Q: Which surface of the target does the binder cover? The target is the urease accessory protein UreE from Rhodocyclales, possibly just one domain of it, and the binder is a 65-residue minibinder.

Target: MLILNRRSDRPASDSVSLDYDERKRSRLKVTLASGQDAGIFLERGEHLHGGDKLAAEDESAVVEIHAAPEALIEAVATSPLLFARAAYHLGNRHVAVQIVAEPGGGRLRFQADHVLAEMVRGLGCAVSETTAPFEPESGAYSGQHHHAGGPNAPHDPGHGPHRAVPKIHQFRSH

Starting binder: MSEEEESEEEREEREIRALLEIAEKSGGNFEKFKKYYKEKFGEEYDDEFLRNHFLIFSKVLKLLQ

Structure prediction before any mutation:
């Protein structure tokens, strides 16, 4: 089994297709396009993007990472305000979002979740399912992705981003 | 004396517009974004929340221009 543990800029001799959740993992067992087994071992917090290359520990191979197509929701906004509003609500829920420009508006893509799809549809976006590589905005959710959606996915009427809530203060069961 | 209650939708629009203005004034600088956010909204959120909003709204702003 090859051990892929360092980044490289050399030409690739093999490849592997990984979805977004796989590209965020620091340890991952994979089967390369050649059929060879490999282990990816990176430092915590490192993310792989499509086009990144990893060298084998023994220098026998360079493996290119491809962003595998995956199930996404696409929300289309027909006005600047609607576009910003959809982004606002997704951002408040810590959702990783890929933004795709369109003339006169924009598209937001995120990993398929029909609760989120219904939320953005309710805002007024046209919503569809698509299968495509997912490359969300750089640095979004770096270092985590199963954050429990913050304190209340349903928005509180008086509480958008206008109020700081100390982490230890938002919780008073006792 | 008249009292005026802002609708939820009107409040969200005002906040979204403020976030876009803050992103514009920040010029792609996260430390400036944090400063302007605090000045506008009064309290601090953690850096993770603010960085997420900074990245999203900076991108939205560029795509709308």

A: It covers the target helix running from P80 to N92, plus nearby strand and loop residues, using its own first and third helices. All structures and effects here are computed: a structure prediction decides each outcome, with no assay behind it.

Q: How would you describe the impact of the binder mutation E15Q on binding?

A: Negative, most likely. In the first helix, Q15 hydrogen-bonds to target Y88 just as E15 does. The pose shifts and the negative charge goes, but the contacts don't explain the drop.

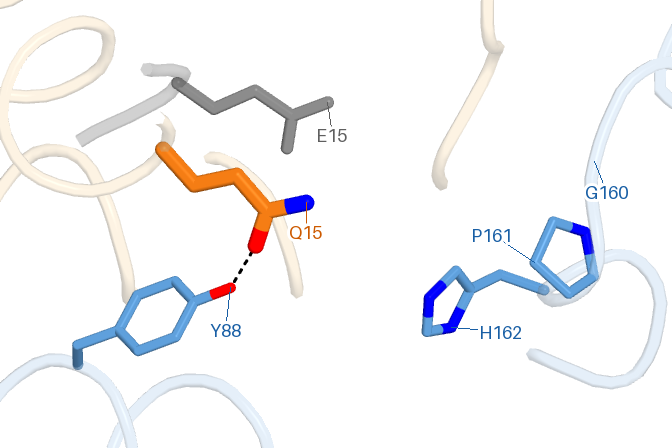
E15Q near target Y88, with the old side chain gray, the new one orange and target residues blue. Each close-up shows one of several predicted models, with close polar atoms joined by dashes; some don't hold up in repeat predictions, and the text doesn't count them.

Q: Does binding get worse or better with R51E and F57W?

A: Much better, most likely. Both are in the third helix. Position 51 has no steady contact either way. F57 rests against target Y88, while W57 also reaches A84 and A87, so the larger ring plausibly fills more of this surface, though the mutations aren't separated. This candidate becomes the working design.

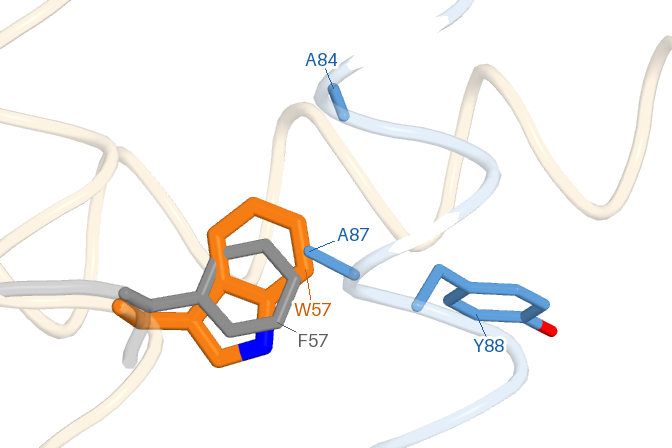
F57W beside target A84, A87 and Y88.

Q: Can I make L55A without losing binding?

A: Yes, binding is predicted to improve. L55 lies against target E137, and A55 against both E137 and S138. Binder E48 and N52 gain contact with target H94, and F54 with G139, suggesting that the smaller side chain lets the third helix settle against these loops. L55A joins the working design.

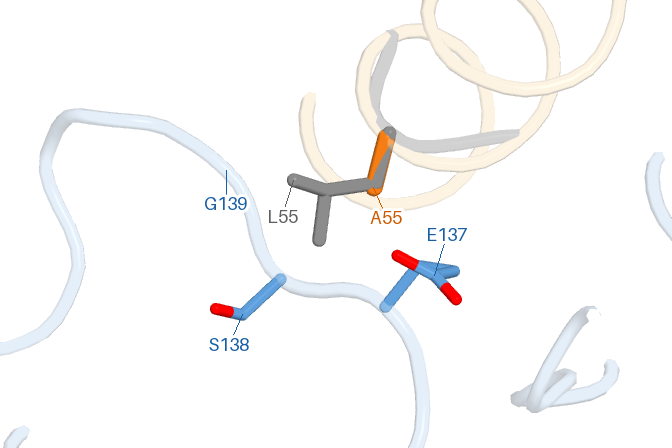
L55A beside target E137, S138 and G139.

Q: For N29E with K59H, which way does any change in binding go?

A: Sharply downward, in the prediction. Loop position 29 has no steady contact either way. K59 lies along target I99 and E137, but H59 keeps only I99, and the gains at H94 and G139 vanish. A long, positive side chain may suit the acidic E137 better, though N29E could contribute.

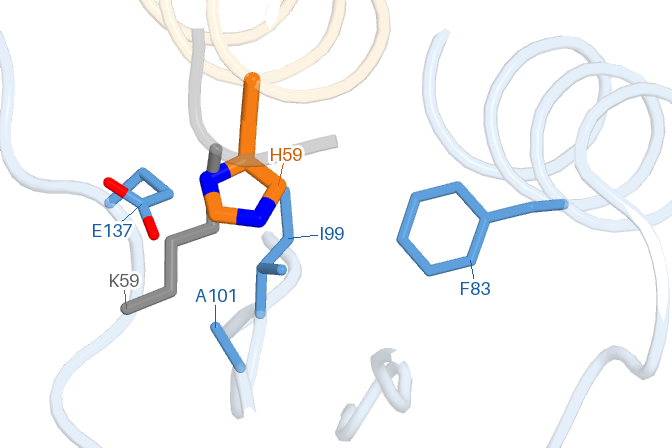
K59H near target I99 and E137.

Q: What impact does E51V have?

A: A negligible one, most likely. E51 only grazes target Y141 and S142, and V51 grazes G139 and Y141, so there seems little to gain or lose.

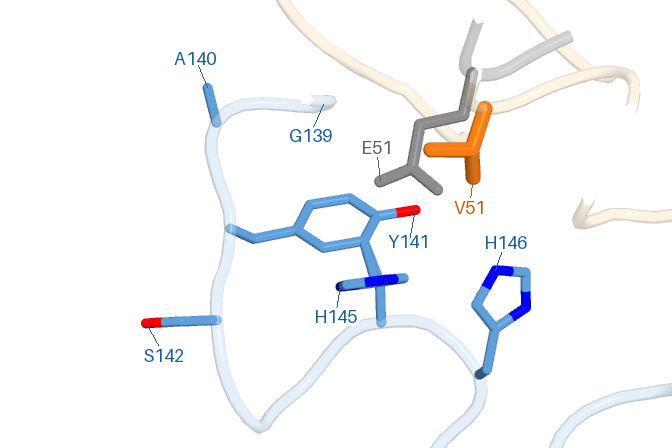
E51V near target G139, Y141 and S142.

Q: Is binding worse or better with E15D and N29M?

A: Most likely neither. D15 keeps the hydrogen bond and packing with target Y88 but loses I168, while position 29 still makes no steady contact. Set beside E15Q, this hints that the negative charge matters more than length.

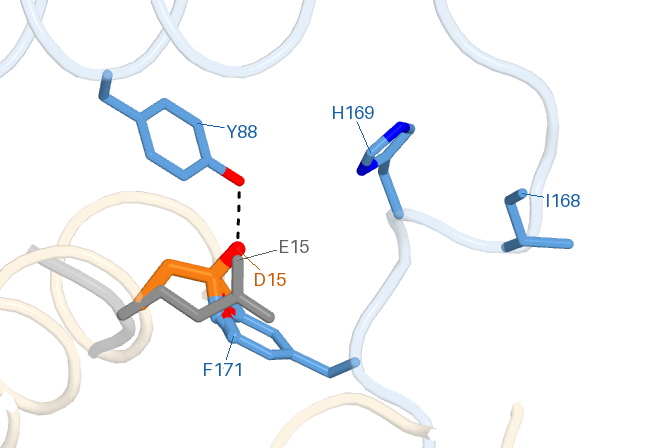
E15D near target Y88 and I168.

Q: Can I make E5Q and E51H and keep binding?

A: Yes, predicted binding holds steady. Position 5, near the binder's N-terminus, has no stable contact before or after. H51 brushes target S138 instead of Y141 and S142. With no gain, the working design stays as it is.

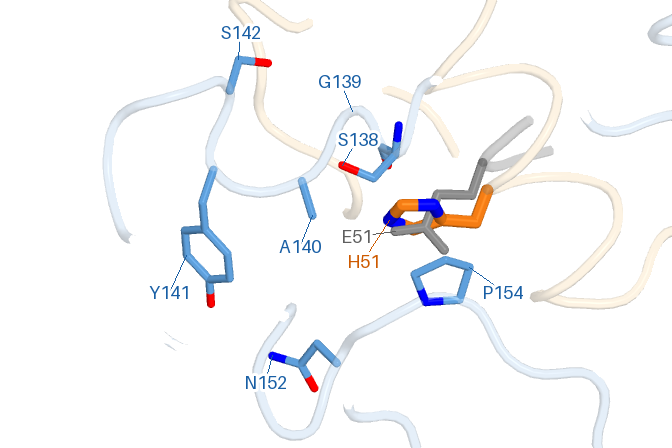
E51H near target S138, Y141 and S142.

Q: Which direction, if any, does binding take with I16F and F49S?

A: Steeply downward, by the prediction. I16 nestles against target A84, R85 and Y88. F16 adds L81, but binder E12 loses its hydrogen bond to H89. In the third helix, S49 trades packing on N92, H94 and A164 for a hydrogen bond to H94. Either mutation could be responsible.

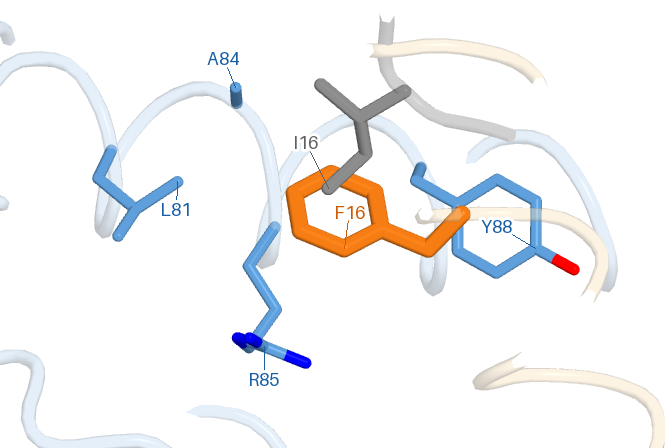
I16F among target L81, A84, R85 and Y88.

Q: How would you describe the impact of A55H with W57V?

A: Strongly negative, most likely. H55 adds target Y141 to its contacts with E137 and S138, but V57 loses the tryptophan's hold on A84, A87 and Y88. Valine is probably too short, and bulk at 55 may also unseat the helix.

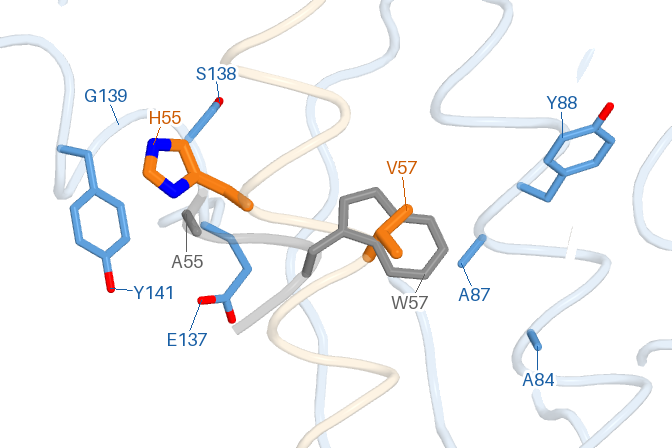
A55H and W57V with target A84, A87, Y88, E137, S138 and Y141.

Q: Do F41E and N52R make binding worse or better?

A: Much worse, most likely. In the second helix, F41 has no steady target contact, while E41 makes a hydrogen bond involving backbone with target K167. N52 sits against H94 and hydrogen-bonds to the backbone of V95, whereas R52 only leans on A96. Arginine may be too long here, though losing F41 could also disturb the binder's fold.

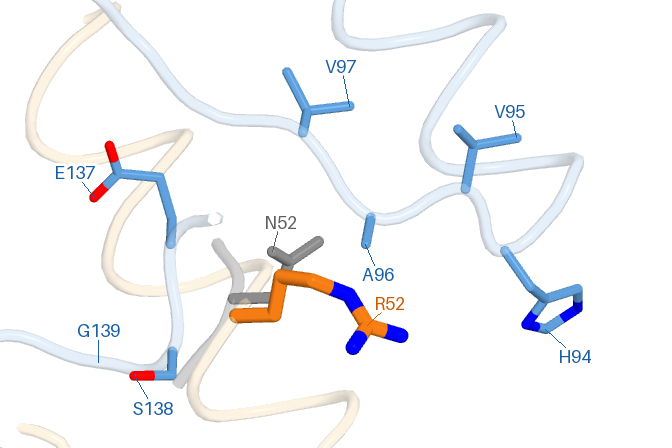
N52R beside target H94, V95 and A96.

Q: Can I make I16Y without losing binding?

A: No, binding likely drops a long way. Y16 keeps target R85 and Y88 but exchanges A84 for L81, and binder E48 loses its hydrogen bond with H94. Together with the I16F candidate, this suggests that an aromatic ring is too bulky for the site.

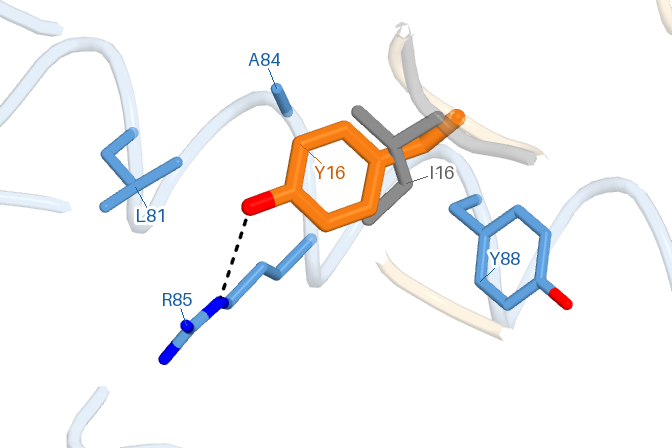
I16Y among target L81, A84, R85 and Y88.

Q: For R11E with E15Y, what is the direction of any change?

A: Downward: predicted binding deteriorates badly. R11 skims target Y88, I168 and H169, while E11 has no steady contact. Y15 still rests on Y88 but loses the hydrogen bond and the I168 contact. That fits a preference for an acid at 15, although R11E may share the blame.

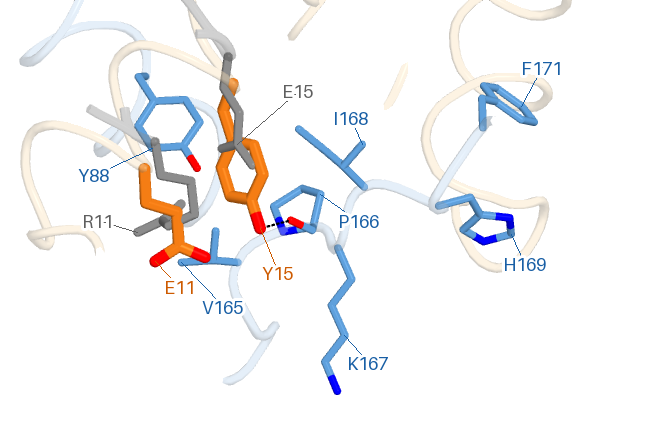
R11E and E15Y near target Y88, I168 and H169.

Q: What is the impact of H53Q with L63I?

A: Positive, most likely. Q53 keeps the histidine's hydrogen bond to target N92 but drops the one to the G91 backbone. I63 meets F83 and A101, as leucine does. In the shifted pose, binder E9 gains contact with R85 and E13 with L81, which may account for the benefit. Both mutations enter the working design, with neither singled out.

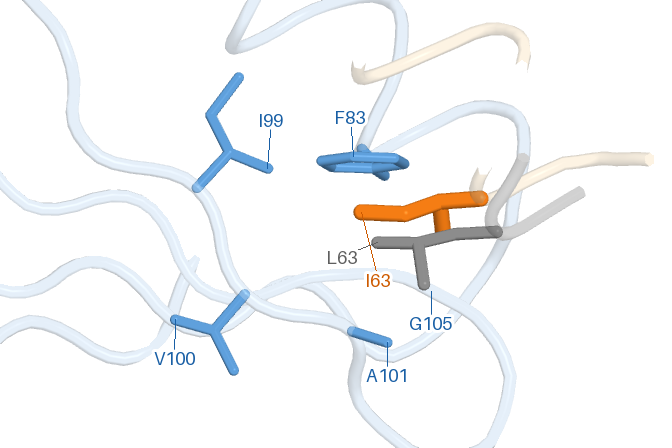
L63I beside target F83 and A101.

Q: Does binding get worse or better with E12Y?

A: Most likely neither. E12 forms a salt bridge with target R85 and a hydrogen bond to H89, and lies against Y88. Y12 only packs against Y88 and H89. New contacts with the target's tail, including a salt bridge from binder E24 to R172, may compensate.

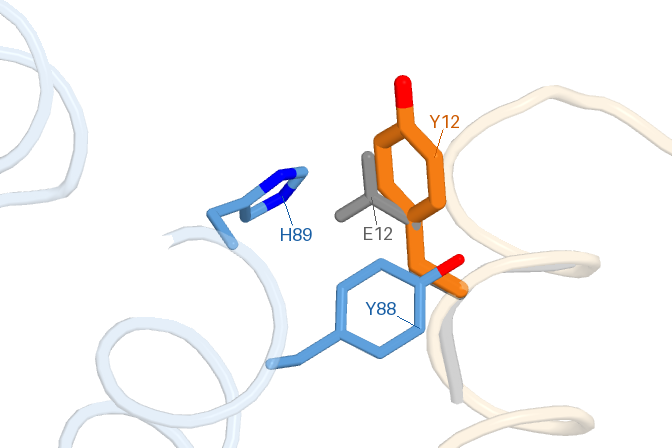
E12Y beside target Y88 and H89.

Q: Can I make F49W and V60K and keep binding?

A: No, predicted binding falls steeply. F49 rests on target N92 and H94, and V60 on F83, but this candidate can't be placed reliably, so its contacts are unknown. Putting a charge against the hydrophobic F83 is a plausible cause, as is the bulk of W49.

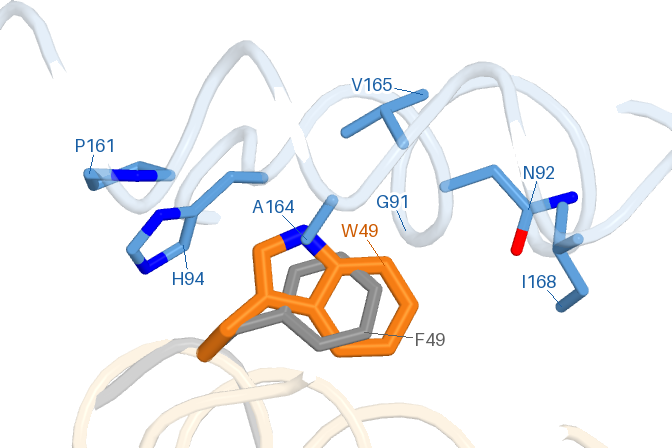
F49W laid onto the earlier design's pose, near target N92 and H94.

Q: Which way, if any, does F49V move binding?

A: There is no predicted change in direction. V49 keeps target H94 and gives up N92. Binder E48 loses H94, while Q53 gains a hydrogen bond to the G91 backbone. The ring appears dispensable.

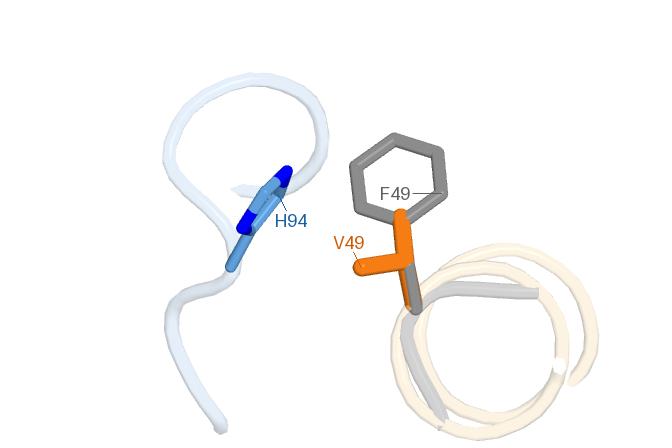
F49V beside target H94.

Q: How would you describe the impact of F49Q?

A: Negligible, most likely. Q49 also gives up target N92, but both touches and hydrogen-bonds to H94. A polar residue evidently fits, which points toward I16F in the earlier pairing with F49S, although serine isn't tried alone.

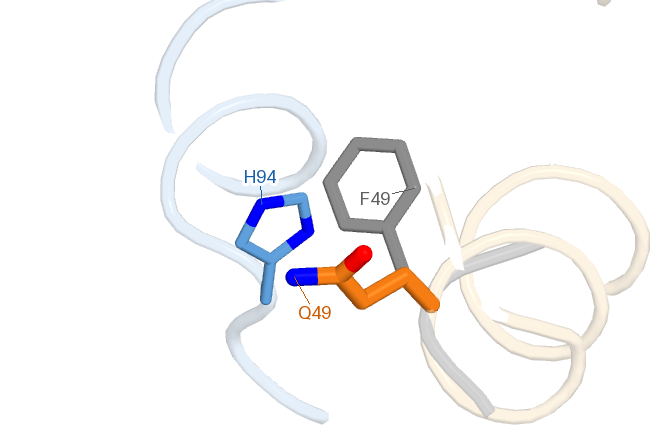
F49Q beside target H94.

Q: Is binding worse or better with R14N?

A: Most likely neither. This first-helix position has no steady target contact with either side chain. Binder E9 lets go of target R85 at no evident cost, which weakens that contact as an explanation for the gain with H53Q and L63I.

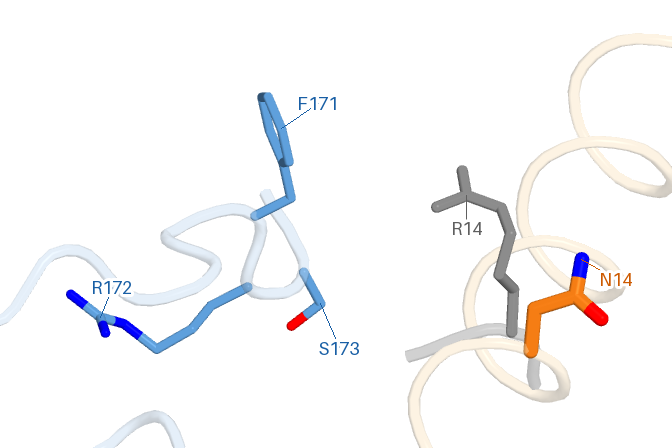
R14N with target F171, R172 and S173.

Q: Can I make R14F and Q53A without losing binding?

A: Yes, predicted binding should hold steady. F14 makes no stable contact, and A53 gives up the glutamine's packing on target G91 and hydrogen bond to N92. Binder E9 and E13 also lose R85. These contacts seem expendable here, but the candidate offers no gain.

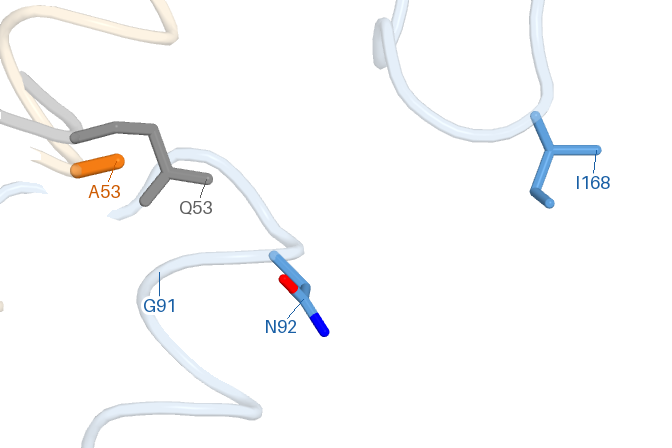
Q53A near target G91 and N92.

Q: Which design comes out best overall?

A: The working design carrying R51E, H53Q, L55A, F57W and L63I. It is predicted to bind far better than the start, with a confidently modelled interface.

Final binder: MSEEEESEEEREEREIRALLEIAEKSGGNFEKFKKYYKEKFGEEYDDEFLENQFAIWSKVLKILQ

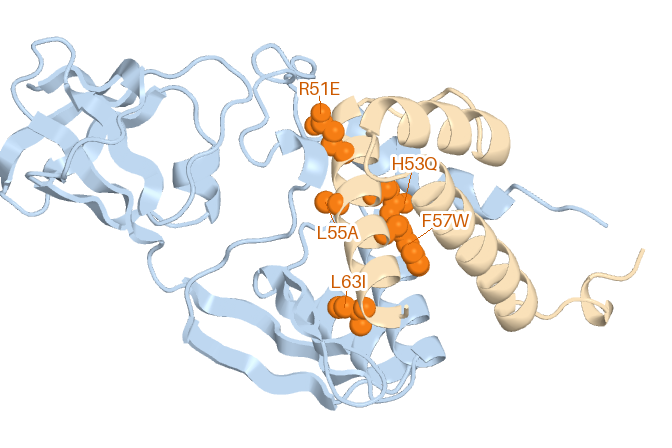
The final complex, with the target pale blue, the binder pale orange and side chains that differ from the start as orange spheres.

Q: What does this target want from a binder?

A: The predictions favor hydrophobic cover for the target helix: tryptophan at binder position 57 across A84, A87 and Y88, a compact isoleucine at 16, and aliphatic residues at 60, 63 and 64 around F83. They favor an acid at 15 beside Y88, and a small residue at 55 against E137 and S138. Asparagine at 52, bonding to the V95 backbone, and lysine at 59, beside E137, look worth keeping, though like 57 and 60 they are only changed in pairs.

Positions 5, 14 and 51 look permissive. Position 12 accepts tyrosine, 49 valine or glutamine, and 53 alanine. The predictions argue against aromatics at 16 and losing the charge at 15 and, less certainly, against shrinking 57, enlarging 52 or 55, or placing a charge at 60.